The target is a thioesterase from a Flavobacteriales bacterium.

Target sequence, possibly a single domain: MYQKTHTEFFRIRYGETDRMGYAYYGHYAEFFEVARVEFLRKAGLSYKELEERGFLLPVYSYNVKFYKPAFYDDVITVEVKLTEVKASRLVFGYKTFNQDGIQLNEAQTTLVMVSKENGKPTRIPVFFRKLIFGE

Starting nanobody, numbered sequentially rather than by an antibody scheme: QVQLQESGGGLVQAGGSLRLSCAASGRTDSIVAVGWFRQAPGTEREFVAAIRTSSGFTYYADSVKGRFTISIDKAKNTVYLQMNSLKPEDTAVYYCAALVETGSRFTWSYWGQGTQVTVSS

A model of the two together, with the target as the first chain:
């Protein structure tokens, strides 16, 4: 069932902070990508396997609302879940918390299933639906 | 090396309570969180609850929120799972696990042997 939540932990490194001492907002895209990739791997499908089967899953849109900063050496939690599925699109939701359980942000990515053969959007394949949704 | 030993499992009537214990030993200073997972026959192992060792902040699966409470006794290096209002669907082998930083990732690297919890109707 695609309602499962997956969680990843990240340590904020010194090189990941900006002049204000905050984790630079751009690094959250990388944290969310790791969480999403591991969500799919736990469900039985790595990105490498998806590509070997002739598909790519590029990001179409990405948005974040920032509430509070993370600082150097914080150990943050990123929760990810699949929130919406359309014919060729997947929507993932993310929430980030610091070590004290304070929510730092929330985010969303929309990804498009793309055929490697022609580079165009394609219907989410049956094998993907079976692995991720149990369909 | 970290060793984890669960105890406190058993048979209980629906609506009853049990407290599980997870005693940690060895090199425990690298543990970021201790958690409980469970596995019923024919199912995948699922997350139940976790507690951060430094702050005491807790995480719960939706299915157990309000019924289970995780806590830590830092002096004893022991994590507890208080399970109240138990239901037959809580029947499973419960595993304690320790979250550690491995390279650039955090993984549940150490696991106990498991303790059986059986909830009868």
């Amino acid at each position: 069932m695609y309602q499962k939540t997956h969680t990843e932990f990240f340590r904020i490194r010194y090189g990941e902070t900006d002049r204000m001492g905050y984790a630079y907002y751009g690094h959250y895209a990388e944290f969310f990508e790791v969480a999403r990739v591991e969500f799919l791997r736990k469900a039985g499908l790595s990105y490498k396997e998806l590509e070997e089967r002739g598909f790519l899953l590029p990001v179409y849109s990405y948005n974040v609302k920032f509430y509070k900063p993370a600082f150097y050496d914080d150990v943050i939690t990123v929760e990810v879940k699949l929130t919406e599925v359309k014919a060729s699109r997947l929507v993932f939701g993310y929430k980030t918390f610091n070590q004290d359980g304070i929510q730092l942000n929330e985010a969303q990515t929309t990804l498009v299933m793309v055929s490697k053969e022609n580079g165009k959007p394609t219907r989410i394949p049956v094998f993907f639906r079976k692995l991720i949704f149990g369909e | 090396q970290v060793q984890l030993q669960e105890s406190g499992g058993g048979l209980v009537q629906a609506g009853g309570s049990l407290r599980l214990s997870c005693a940690a030993s060895g090199r425990t200073d690298s543990i970021v969180a201790v958690g409980w997972f469970r596995q019923a026959p024919g199912t995948e192992r699922e997350f139940v609850a976790a507690i951060r060792t430094s702050s005491g902040f807790t995480y719960y699966a939706d299915s157990v929120k309000g019924r289970f409470t995780i806590s830590i006794d830092k002096a004893k290096n022991t994590v507890y799972l208080q399970m109240n209002s138990l239901k037959p669907e809580d029947t499973a082998v419960y595993y304690c696990a320790a979250l550690v930083e491995t390279g650039s990732r955090f993984t549940w690297s150490y696991w106990g042997q498991g303790t059986q919890v059986t909830v009868s109707s």

Every structure and binding effect described here is predicted by computation, not measured.

## Variant 1

Q: What does V32Q/S55K/R105N, with a swap in each CDR, do to the starting nanobody?

A: Predicted binding is reduced, so the start remains the parent, the best design so far. In the parent, binder S55 hydrogen-bonds to the backbone of target Q99, while binder V32 and R105 only graze the surface. The variant cannot be placed reliably, and no single swap can be blamed.

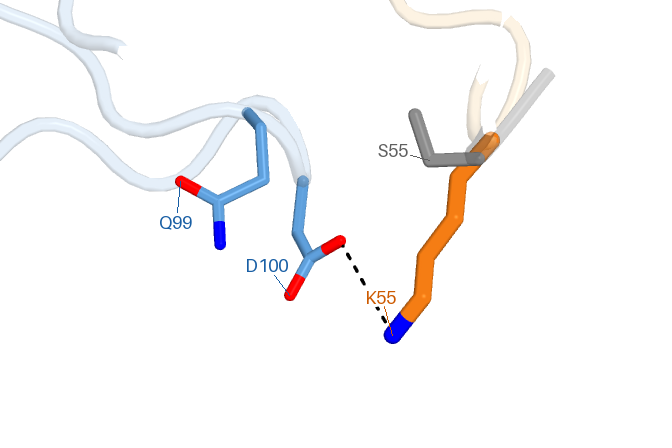
S55K beside target Q99 and D100, with the old side chain gray, the new one orange and target residues blue. Only one of the repeated predictions is pictured each time, with dashes for its possible hydrogen bonds; the description keeps to bonds found in a majority of the models.

## Variant 2

Q: How does R52W/L99Y fare, with new aromatic rings in CDR2 and CDR3?

A: It is inferior by the score. The parent's R52 lies against target F9, V75 and Q99, hydrogen-bonding to T77 and the V75 backbone, and binder L99 also meets F9. The rings may crowd this patch, though there is no dependable model to show it.

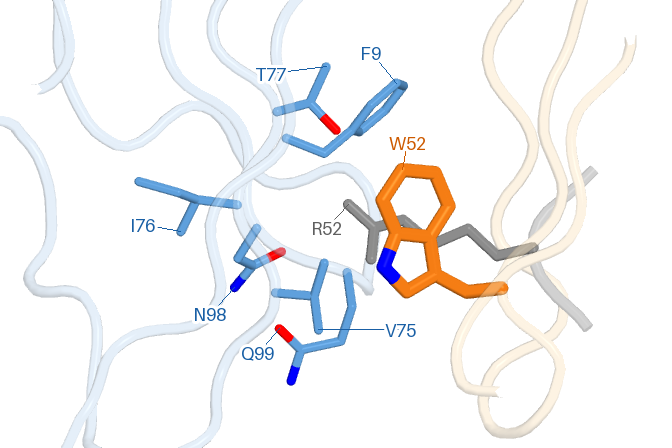
R52W near target F9, V75, T77 and Q99.

## Variant 3

Q: What follows from T53W, which enlarges a CDR2 side chain?

A: The predicted effect is positive, and this becomes the parent. Neither threonine nor tryptophan keeps steady contact with the target, and binder R52 and Y59 lose their hydrogen bonds to target T77. The contacts do not explain the gain.

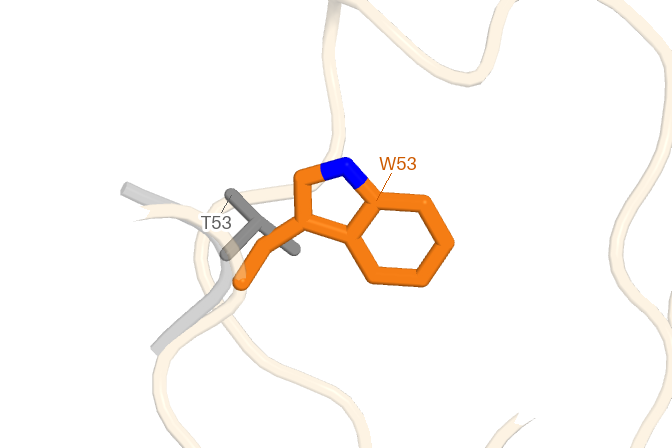
T53W, with no target residue near enough to draw.

## Variant 4

Q: F57V/G103T puts branched side chains in CDR2 and CDR3. What happens?

A: A large predicted loss follows. In the parent, F57 rests on target D100 and G101, and binder G103 skims target R13. Valine may be too short to cover that loop, or threonine may restrict CDR3, but the variant's placement is uncertain.

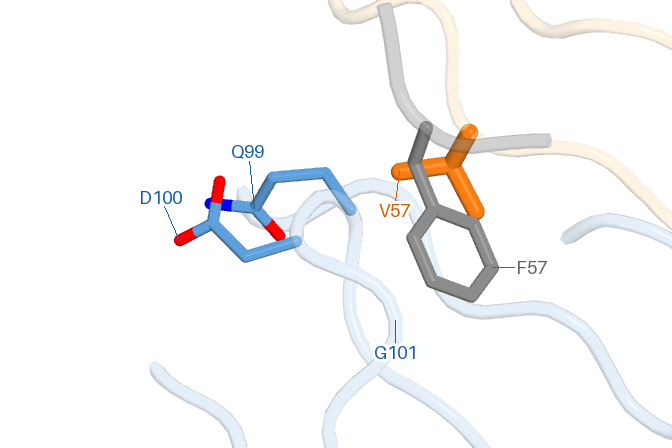
F57V beside target Q99, D100 and G101.

## Variant 5

Q: What is the effect of E101Y/F106L in CDR3?

A: Predicted binding is sharply reduced. The parent's E101 forms a salt bridge with target R11, and its F106 nestles among target F9, F10, R11 and V75. No reliable complex emerges. Tyrosine cannot keep the charge pairing, a plausible cost, whereas leucine is at least still hydrophobic.

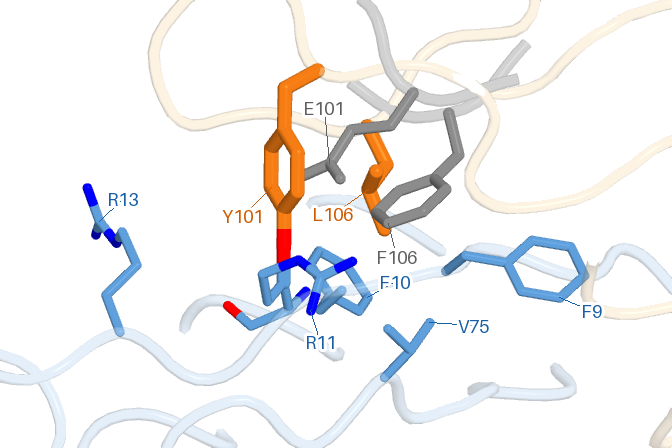
E101Y/F106L among target F9, F10, R11 and V75.

## Variant 6

Q: How does R52K/S104G, in CDR2 and CDR3, compare with the parent?

A: It is far inferior by the score and has no trustworthy pose. The parent's R52 contacts target F9, V75 and Q99 and bonds to the V75 backbone, while its S104 only brushes target R13. Lysine keeps the charge but lacks arginine's flat end, which may matter for packing. Glycine may also loosen CDR3.

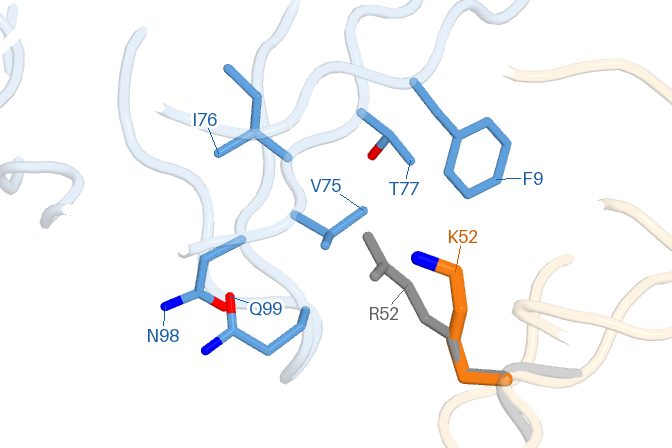
R52K laid onto the parent's pose, near target F9, V75 and Q99.

## Variant 7

Q: What comes of Y59S/E101L/G103S, spanning CDR2 and CDR3?

A: The predicted effect is strongly negative. Serine removes the ring that binder Y59 sets against target T77, and leucine removes the charge that binder E101 pairs with target R11. Binder G103 has little contact to lose. With the new arrangement unresolved, either removal could be responsible.

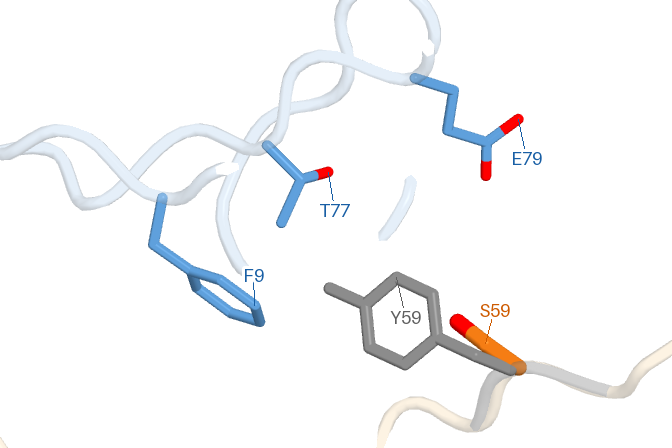
Y59S laid onto the parent's pose, near target F9, T77 and E79.

## Variant 8

Q: What does the aromatic pair R52F/F57W do in CDR2?

A: It is predicted to boost binding, and both swaps carry forward. Binder F52 keeps only the target F9 contact from arginine's set. Binder W57 still covers target D100 and G101 and now reaches T77 and F97, while binder Y59 moves from target T77 to T7 and E79, hydrogen-bonding to the latter. The wider coverage plausibly outweighs arginine's lost backbone bond.

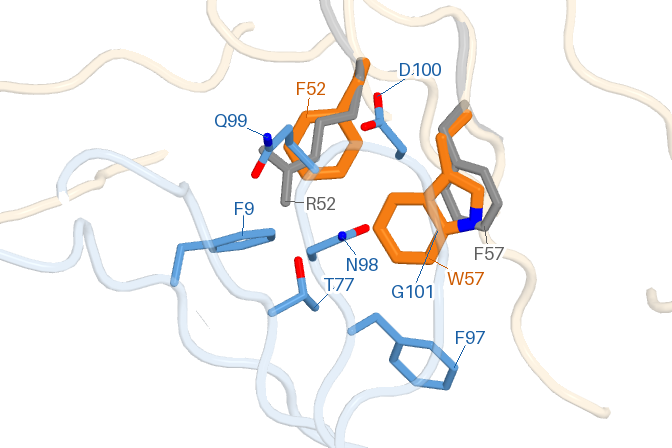
R52F/F57W against target F9, T77, F97, D100 and G101.

## Variant 9

Q: S54D/F106L/W108F adds an acid to CDR2 and trims CDR3 side chains. What results?

A: The result is a predicted gain and a new parent. Binder L106 retains the contacts with target F9, F10, R11 and V75, binder F108 stays on F9, and position 54 still has no steady partner. Binder V32 and F52 now settle against target V75, and the backbone of framework R45 hydrogen-bonds to target K42. Smaller hydrophobic groups may allow closer seating, although no swap is isolated.

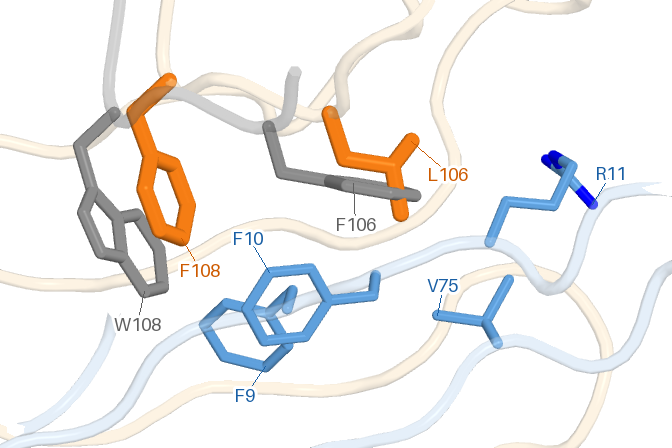
F106L/W108F beside target F9, F10, R11 and V75.

## Variant 10

Q: Where does F52M/Y59R/F108L, replacing rings in CDR2 and CDR3, leave the design?

A: Predicted binding is greatly reduced. Binder M52 keeps target V75 but loses F9 and Q99, and binder L108 also lets go of F9. Binder R59 gains a salt bridge to target E79 but leaves T7, and the framework bond to target K42 disappears. The new charge pair apparently cannot make up for the lost packing.

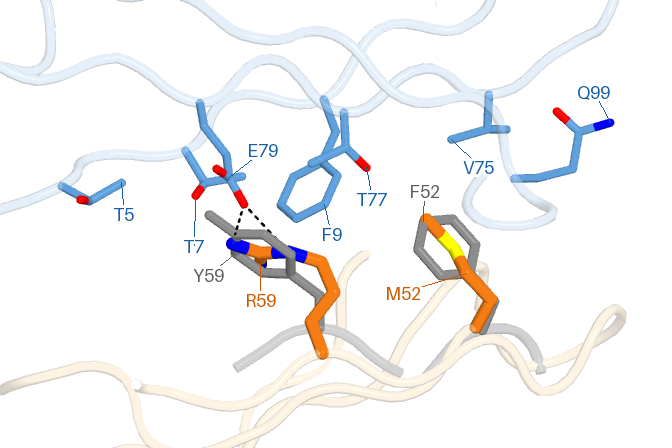
F52M/Y59R near target T7, F9, V75 and E79.

## Variant 11

Q: What happens with the smaller side chains of W57L/L106T/F108S, in CDR2 and CDR3?

A: They are predicted to diminish binding greatly. The parent's W57 spans target T77, F97 and the Q99 to G101 loop, while its L106 and F108 both meet target F9. Shorter or more polar groups probably cover these surfaces poorly, though no firm pose confirms this.

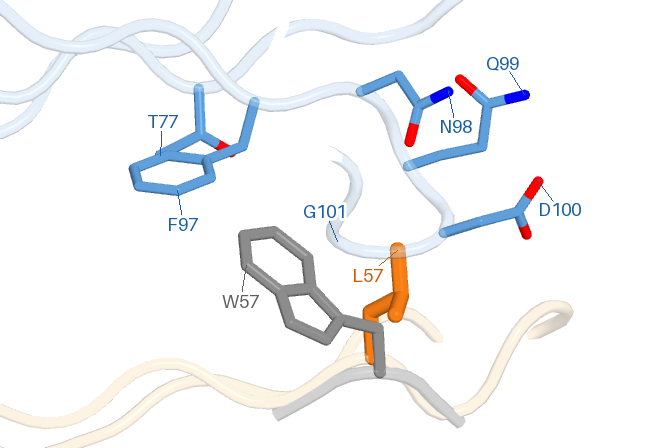
W57L laid onto the parent's pose, near target T77, F97 and D100.

## Variant 12

Q: What does Y59N alone do in CDR2?

A: Its predicted effect is negative. Tyrosine leans on target T7 and E79 and hydrogen-bonds to E79, which asparagine scarcely reaches. Binder R45 and D62 also lose their links to target K42 and K81, respectively. Polarity without tyrosine's length and ring seems insufficient here.

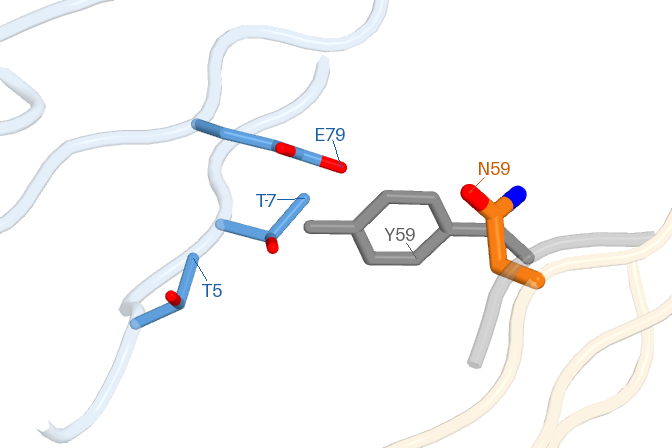
Y59N beside target T5, T7 and E79.

## Variant 13

Q: How does S55W/Y59H/L99F perform across CDR2 and CDR3?

A: By the score it is far inferior. In the parent, S55 bonds to the target's Q99 backbone, Y59 to target E79, and L99 touches target F9. Added bulk at 55 or 99, or shorter reach at 59, could each hurt, and the model is too uncertain to separate them.

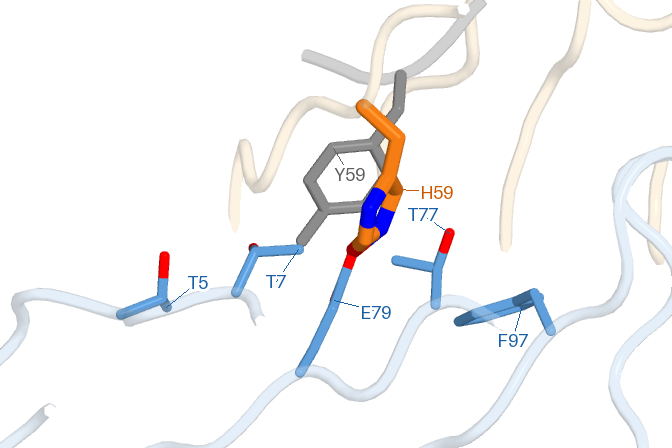
Y59H near target T7, T77 and E79.

## Variant 14

Q: What is the effect of the CDR3 swap L99Y by itself?

A: It brings a large predicted loss. Leucine sits against target F9, whereas the tyrosine variant finds no convincing placement. Variants 2 and 13 also put a ring here and lose, suggesting that the space suits a compact aliphatic group.

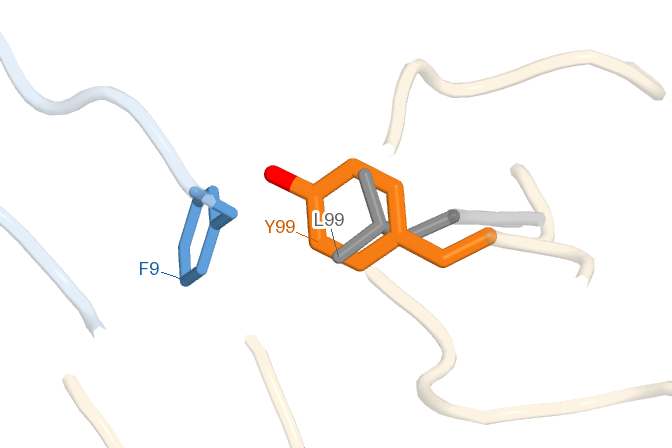
L99Y beside target F9.

## Variant 15

Q: F52R/W57R/S104R adds positive charge to CDR2 and CDR3. How does it fare?

A: The predicted effect is strongly negative. The pose shifts, and the aromatic packing at 52 and 57 is gone, as is binder S55's bond to target Q99. Binder R57, R104 and R105 form salt bridges with target D100, E16 and E8, respectively. However, binder R52 lies near target R11 and binder R104 near target R13, so repulsion and lost packing may outweigh those bridges.

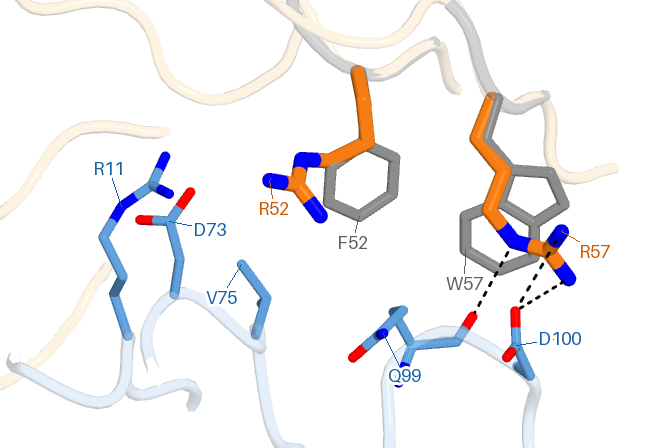
F52R/W57R near target R11, V75 and D100, with the parent laid onto the new pose.

## Variant 16

Q: What does T102G/S104Y/S109G do within CDR3?

A: Predicted binding is improved, making this the parent. Where S104 only brushes target R13, Y104 lies against target F10 and the helix residues F31 and V34. Binder R105 gains contact with target F10 and a salt bridge to E8, and binder E101 regains packing on target R11. Covering the hydrophobic patch probably helps. Positions 102 and 109 have no steady contact before or after, but the glycines could help the loop adjust.

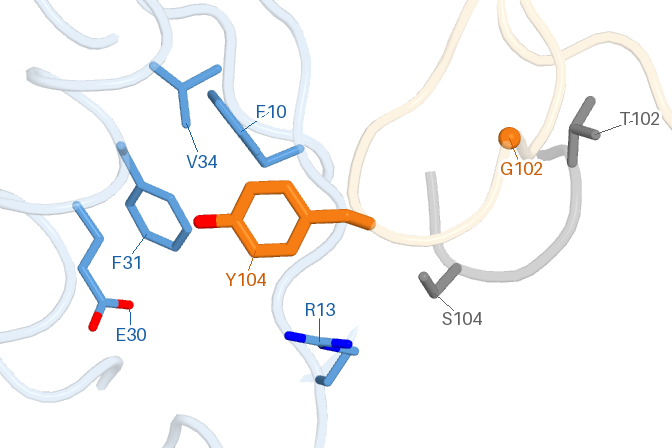
T102G/S104Y with target F10, F31 and V34, the parent laid onto the new pose.

## Variant 17

Q: What follows from S55N/E101L/R105K in CDR2 and CDR3?

A: Predicted binding is much reduced. The parent's S55 fits against target Q99 and D100, its E101 pairs with target R11, and its R105 bridges target E8 and E38. Leucine cannot form a salt bridge, and lysine may span the acids less well. No pose is credible, but every variant that removes E101 loses heavily, always alongside other swaps.

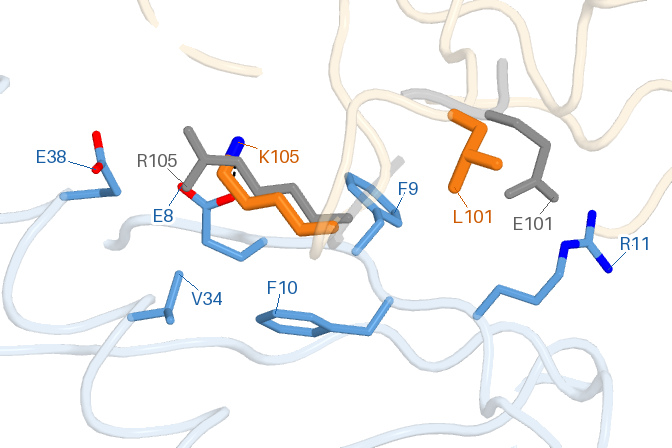
E101L/R105K near target E8, R11 and E38.

## Variant 18

Q: How does the single CDR3 swap L106S compare with the parent?

A: It is predicted to diminish binding sharply. Leucine fills the space among target F9, F10, R11 and V75, and its backbone hydrogen-bonds to that of F9. Serine holds no steady contact. Binder E101 also loses target R11 and binder Y104 loses target F10, despite new contacts elsewhere. A hydrophobic side chain here appears to anchor the surrounding loop.

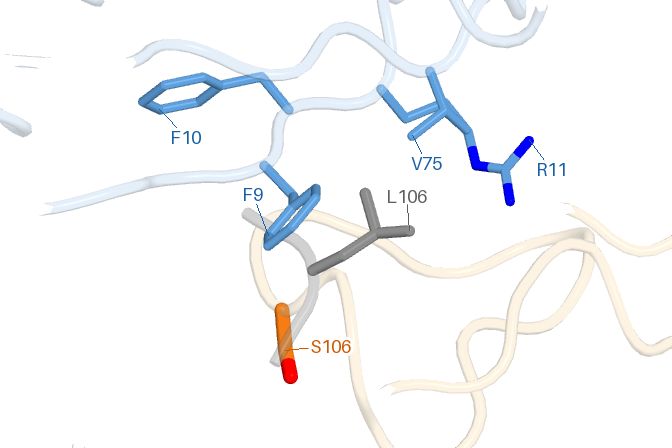
L106S among target F9, F10, R11 and V75.

## What the predictions favor

Variant 16 is the best overall, far superior to the start by the score, and its interface is modelled with confidence. It carries R52F/T53W/S54D/F57W/T102G/S104Y/F106L/W108F/S109G.

Final sequence: QVQLQESGGGLVQAGGSLRLSCAASGRTDSIVAVGWFRQAPGTEREFVAAIFWDSGWTYYADSVKGRFTISIDKAKNTVYLQMNSLKPEDTAVYYCAALVEGGYRLTFGYWGQGTQVTVSS

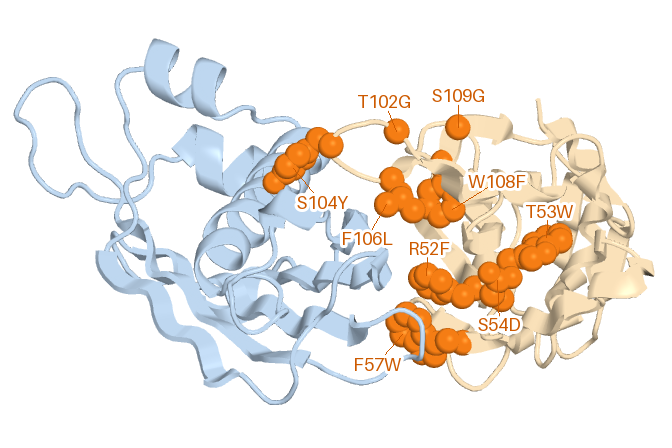
The final complex, with the target pale blue, the binder pale orange and side chains that differ from the start as orange spheres.

The predictions favor hydrophobic cover of the target's strands around F9 and V75, using rings at binder 52 and 108, leucine at 99, and leucine or phenylalanine at 106. Around this core they favor tryptophan at binder 57 for target F97 and its neighboring loop, tyrosine at 59 for target T7 and E79, and tyrosine at 104 for target F10, F31 and V34. Binder S55 offers a small hydrogen-bonding group to the target's Q99 backbone, while binder E101 complements target R11 and binder R105 complements target E8 and E38.

Many of these preferences rest on combined swaps. The clearest things to avoid are tyrosine at binder 99, serine at 106 and asparagine at 59. Less directly, the predictions argue against removing the acid at binder 101 or trading aromatic packing for positive charge near target R11 and R13.